Serine carboxypeptidase-like 18, a protein from rosid plants, offers a site where a β-strand lies beside helices and loops. A minibinder settling here must displace water from both polar and nonpolar groups and supply contacts that repay the cost. Every structure below is computed, and every binding outcome is inferred from those models rather than measured.

The target sequence is: MHGQRCSCWYWILLLKDHQGFKTGDMKHAISCYNFLRKSHTKFISNPLYIAGDSYSGMIVPIITQAISDDIEAKRVLNLKGYLLGNPFTDAKFDGNSKIIYYNRMALISDELYESAKSNCKQEYIDVEISNRMCVKDLQTISECTAHINTMRILEPYCPSELPDVRKYLLGTHEDSLHLSDGYPQFGCRNYYCYLCKVWATDISVQKALHIRKGTIKEWGTIKEWVRCNKSMDYDYDVASVVSYHLCLNTRGYRALIYSGDHDLAVTYGRTESWIKSLNLSIVDDWRPWIVDGQVAGYSREYGNNFTFATVKGAGHTAPEYKPKESFSMFKRWISQKPL

The 94-residue starting binder is: SNHMESLRDLMNMDLGSRDASVDMLLIGWDEDEAKAHVPALSGDTIFTITAHADDDGLDSEIVLDEGESSPELEAIMEKVLEQLIKVAEDLYND

Each variant is built on the best design so far and compared with it. Mutations always refer to the binder.

The first variant, R18D + W29F, alters a loop and the first strand of the starting design, which has no reliable pose from which to read contacts. Predicted affinity is lower. The variant cannot be placed with confidence either, leaving the decline unexplained.

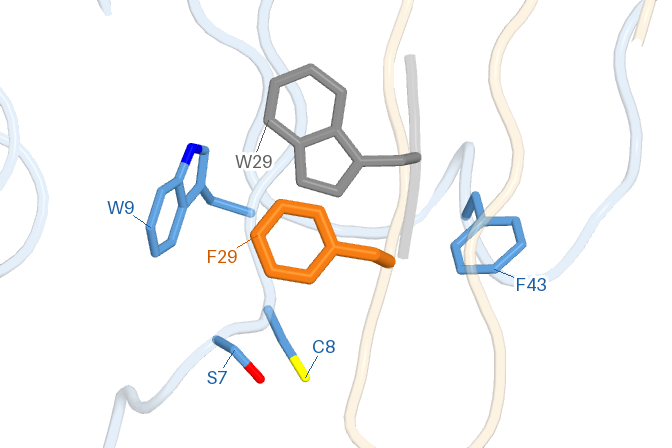
W29F near target Trp9 and Phe43, with the old side chain in gray, the new one in orange and target residues in blue. Throughout, dashed lines are the polar contacts of just the one model drawn; the text goes by what most predictions agree on, which may be fewer bonds.

D30N + P71E changes the first strand and second helix, again with no dependable prior contacts. The pair is predicted to boost binding greatly and is carried forward. A defined pose emerges, with Asn30 against target Trp9 and Glu71 making no lasting contact. A neutral amide may sit beside an indole ring more easily than a carboxylate does, although neither mutation is tested alone.

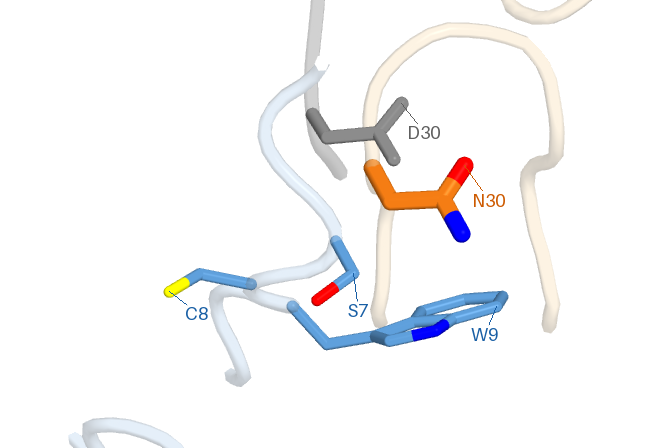
D30N beside target Ser7, Cys8 and Trp9.

In D32R + H37R, arginines replace loop residue Asp32, which forms a salt bridge with target Arg5, and second-strand His37, which touches target Trp11 and Lys42. The exchange is computed to be unfavorable. Arg32 finds no stable partner, while Arg37, in a shifted pose, meets target Phe35 and hydrogen-bonds to target Ser39. These gains perhaps fail to repay the lost charge pair and tryptophan contact.

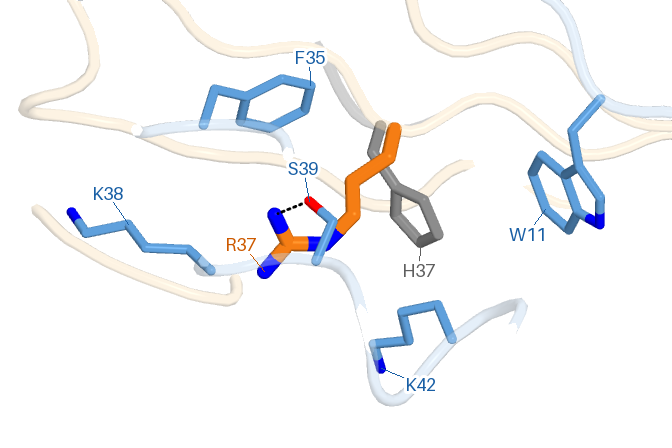
H37R with target Trp11, Phe35, Ser39 and Lys42.

M4F + E31V replaces Met4, a first-helix residue without a consistent contact, and loop residue Glu31, which pairs with target Arg5 and hydrogen-bonds to the backbone of target Cys6. This is expected to hurt. The binder moves, setting Phe4 against target Pro319, Ser326 and Phe327, and Val31 against target Trp9, Trp11 and Phe43. Losing the glutamate's polar bonds and some first-strand packing may outweigh the new nonpolar contacts.

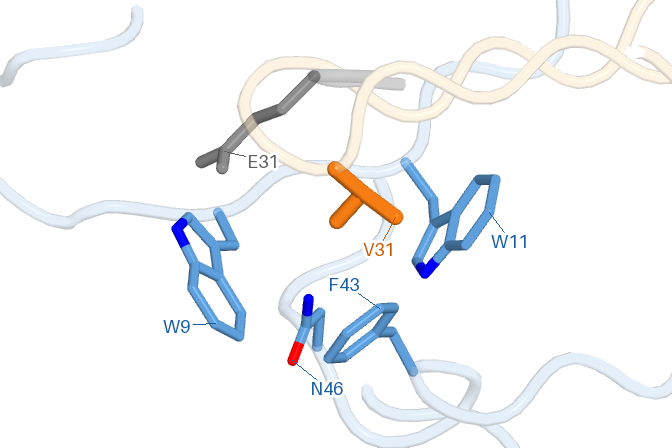
E31V near target Trp9, Trp11 and Phe43.

H3Y + R8F modifies the first helix, where His3 has no regular partner and Arg8 rests on target Pro323. Predicted affinity is much higher, and both mutations are kept. Tyr3 remains unengaged, but Phe8 lies among target Pro319, Ser326, Phe327 and Phe330, and the adjusted pose brings binder Met11 onto target Ile12 and Phe330. An aromatic ring plausibly suits this largely nonpolar patch better than a charge, though its contribution is not isolated.

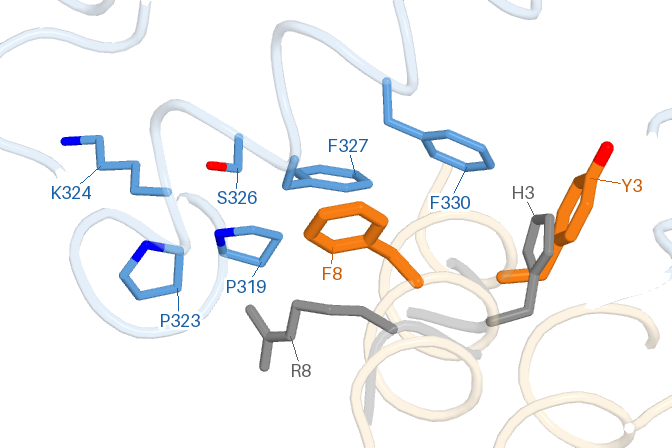
H3Y + R8F with target Pro319, Pro323, Phe327 and Phe330.

F8N + L26Y exchanges that ring for an amide and also replaces first-strand Leu26, which contacts target Trp11, Leu13 and Leu36. The combination is predicted to diminish binding sharply, and no trustworthy pose remains. Asparagine probably cannot cover the helical patch, and tyrosine may be too bulky or polar for the leucine's place; either could be responsible.

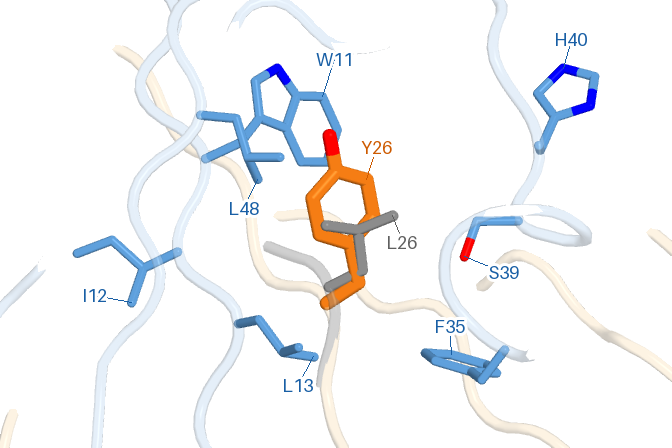
L26Y among target Trp11, Leu13 and Phe35.

Next comes L25I + A40V. Leu25 meets target Leu14 through both packing and a backbone hydrogen bond, while second-strand Ala40 grazes target Phe35. These conservative changes are computed to be strongly unfavorable. Ile25 keeps the hydrogen bond but loses the packing, Val40 holds no contact, and binder Phe8 leaves target Pro319 as the pose changes. Branching next to the backbone may spoil the fit at either position.

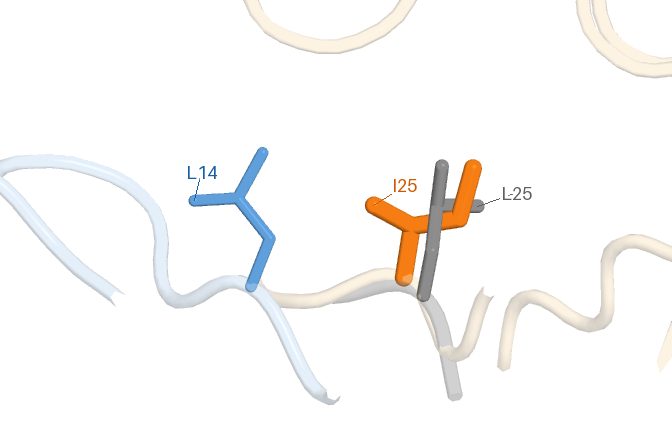
L25I beside target Leu14.

D32F + H52F places rings at Asp32, now only brushing target Arg5, Cys6 and Cys8, and at third-strand His52, which has no persistent contact. Predicted affinity is far lower, and the binder's placement becomes uncertain. Such sparse contacts do not explain the loss, though exposed nonpolar surface or a disturbed fold could contribute.

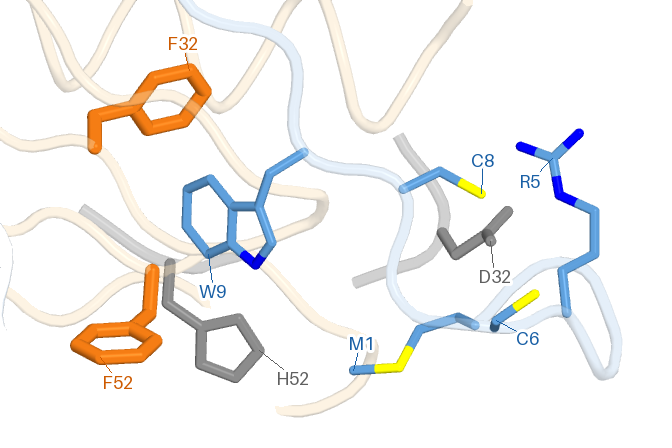
D32F + H52F superposed on the earlier pose, with target Arg5, Cys6 and Cys8.

G16S + R18E alters the loop before the first strand, where Gly16 lightly touches target His18 and Arg18 has no fixed partner. The pair is expected to help and joins the best design so far. Ser16 makes the same faint contact and Glu18 stays free, so the interface offers no explanation. An effect on loop flexibility or overall charge is possible.

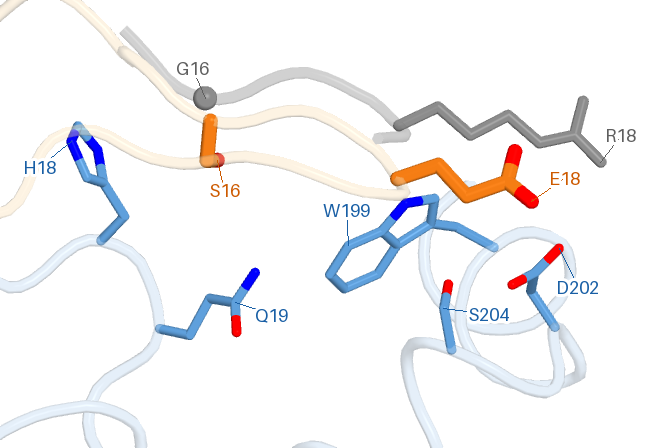
G16S + R18E near target His18, Gln19 and Trp199.

E5I + G28V replaces first-helix Glu5, which leans on target Phe327, and first-strand Gly28, which skims target Trp9, Tyr10 and Trp11. The mutations are predicted to diminish binding severely. Ile5 retains the contact and Val28 meets both tryptophans, but the binder is displaced and its Met11 loses target Ile12. Glycine may permit a close approach that valine obstructs.

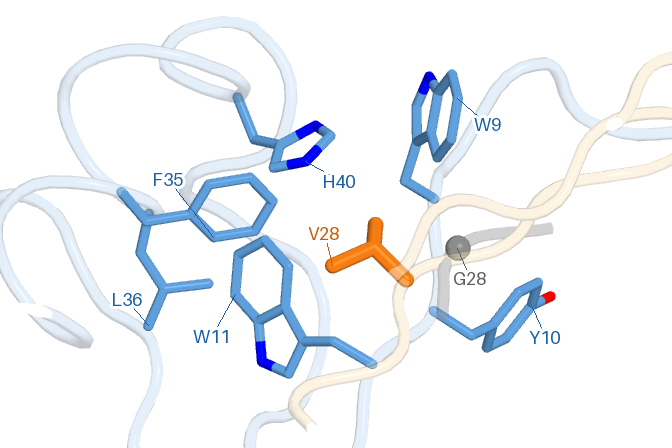
G28V facing target Trp9, Tyr10 and Trp11.

E5R + I27K changes Glu5, still against target Phe327, together with Ile27, which touches target Leu14 and shares a backbone hydrogen bond with target Ile12. This is expected to hurt greatly. No reliable complex is obtained. Burying lysine's charge beside nonpolar strand residues is a likely cost, but the charge reversal in the helix may also matter.

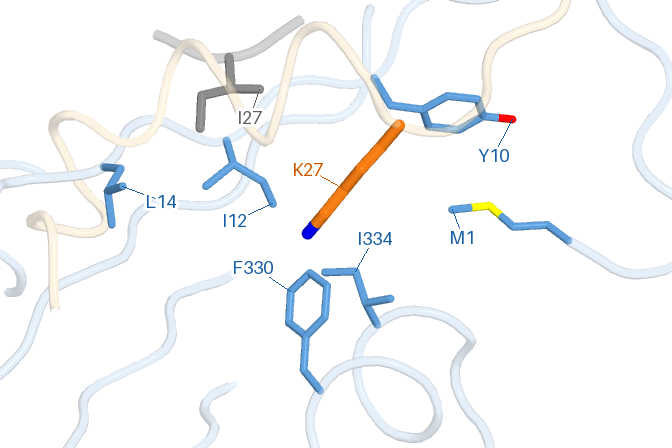
I27K superposed on the earlier pose, near target Ile12, Leu14 and Phe330.

E18W + A40W puts tryptophans in place of the unengaged Glu18 and of Ala40, at the edge of target Phe35. Here predicted affinity is lower. Trp18 reaches target Trp225, Trp40 has no lasting partner, and the repositioned binder's Leu25 and Ile27 both lose their packing against target Leu14. A peripheral contact seems poor compensation for two central ones.

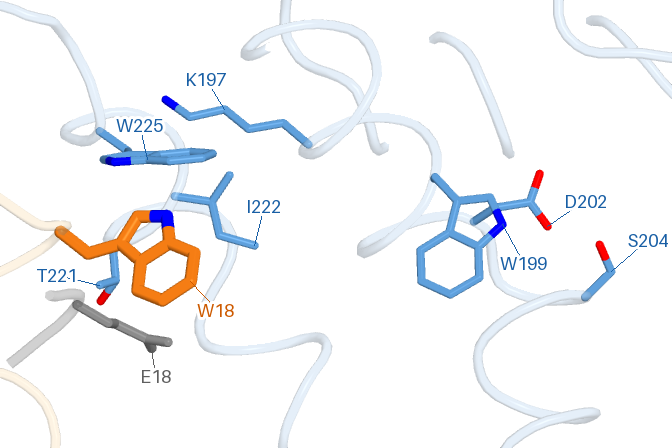
E18W near target Trp199 and Trp225.

In G28Y + N30S, the original glycine lies lightly against target residues 9 to 11, and the asparagine rests on target Trp9. The result is computed to be highly unfavorable. Tyr28 contacts target Trp9, Trp11 and Phe43, and Ser30 keeps the asparagine's partner, but the pose moves and binder His37 loses target Trp11. As with valine, a side chain at position 28 may crowd the interface, although both variants carry a second mutation.

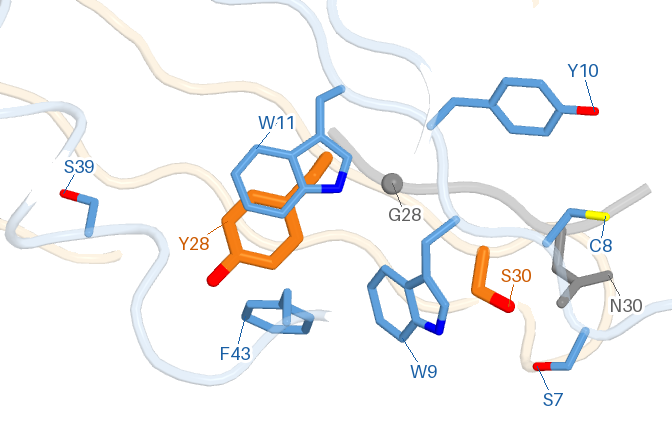
G28Y + N30S with target Trp9, Trp11 and Phe43.

M24I + N30K replaces Met24, which spans target Leu13, Leu15, Cys32 and Phe35, and Asn30, the neighbor of target Trp9. Predicted affinity is essentially unchanged, and the pair is not retained. Ile24 trades the two leucines for target His28, while Lys30 keeps the tryptophan and hydrogen-bonds to the backbone of target Ser7. The adjoining binder loop gains hydrogen bonds too, so gains and losses may cancel.

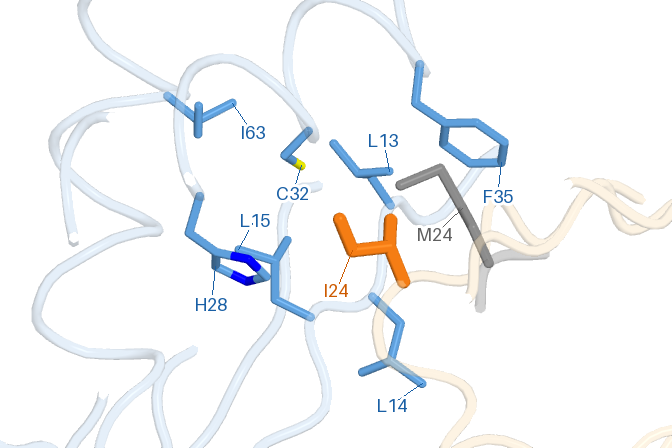
M24I among target Leu13, Leu15, His28, Cys32 and Phe35.

E5L + M11E changes Glu5, on target Phe327, and Met11, which nestles against target Ile12, Leu14 and Phe330. The pair is predicted to diminish binding by a wide margin. Leu5 moves to target Pro323, and binder Phe8 loses target Ser326 and Phe327. Glu11 still touches target Leu14 and hydrogen-bonds to the backbone of target Asp53, but sits near that residue's negative charge. Repulsion and lost nonpolar packing are both plausible causes.

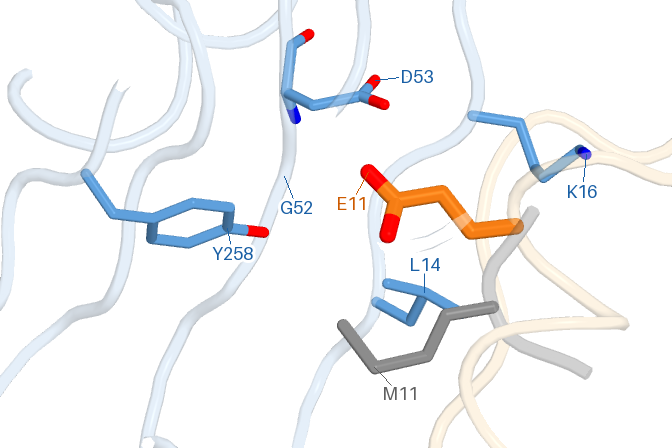
M11E near target Leu14, Lys16 and Asp53.

E18D + H37T shortens the free Glu18 and replaces His37, which contacts target Trp9, Trp11 and Phe43. The change is computed to be roughly neutral and is not adopted. Thr37 loses the phenylalanine but keeps both tryptophans, suggesting that a smaller residue can serve here.

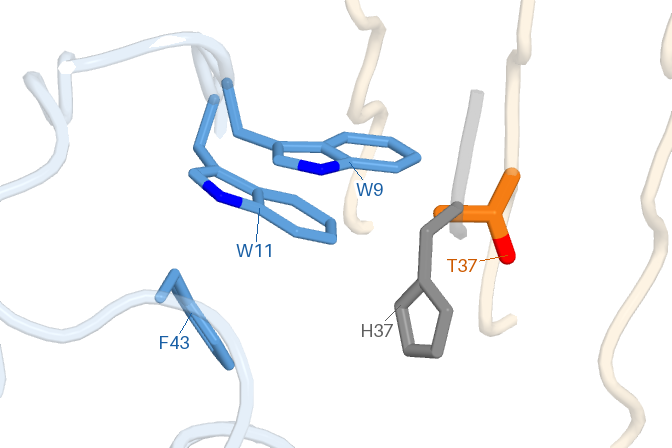
H37T with target Trp9, Trp11 and Phe43.

The best design overall carries H3Y + R8F + G16S + R18E + D30N + P71E. Its interface is confidently modelled, and its predicted affinity is far higher than that of the start.

Its sequence is: SNYMESLFDLMNMDLSSEDASVDMLLIGWNEDEAKAHVPALSGDTIFTITAHADDDGLDSEIVLDEGESSEELEAIMEKVLEQLIKVAEDLYND

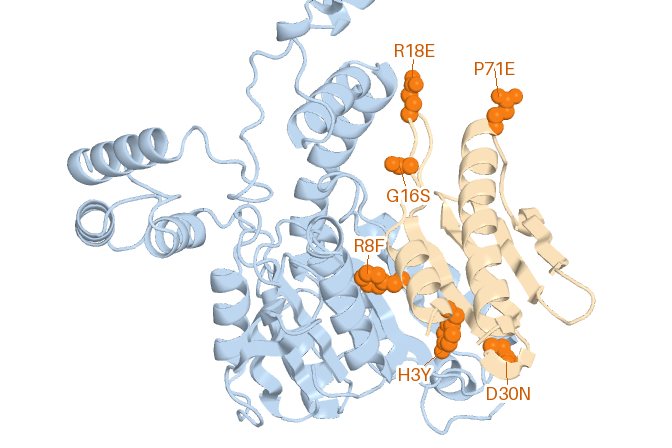
The final complex, with the target in pale blue, the binder in pale orange and side chains that differ from the start as orange spheres.

Against this target, the predictions favor a paired strand flanked by well-fitted nonpolar packing. Binder residues 23, 25, 27 and 29 form backbone hydrogen bonds with target Lys16, Leu14, Ile12 and Tyr10, respectively. On one face, binder Leu25 and Ile27 cover target Leu14; on the other, binder Met24 and Leu26 meet target Leu13 and Phe35. The first helix fares best with an aromatic ring at position 8, against target Phe327 and Phe330, and a nonpolar chain such as methionine at 11. Around target Trp9 and Trp11, the models prefer glycine at 28, a non-acidic residue at 30, and histidine or threonine at 37.

Because the mutations come in pairs, these single-position preferences remain inferences. The predictions disfavor charge at binder positions 11 and 27, a small polar residue at 8, added bulk at 26, 28 or 40, β-branching at 25, and new peripheral contacts made at the expense of the central strand's packing.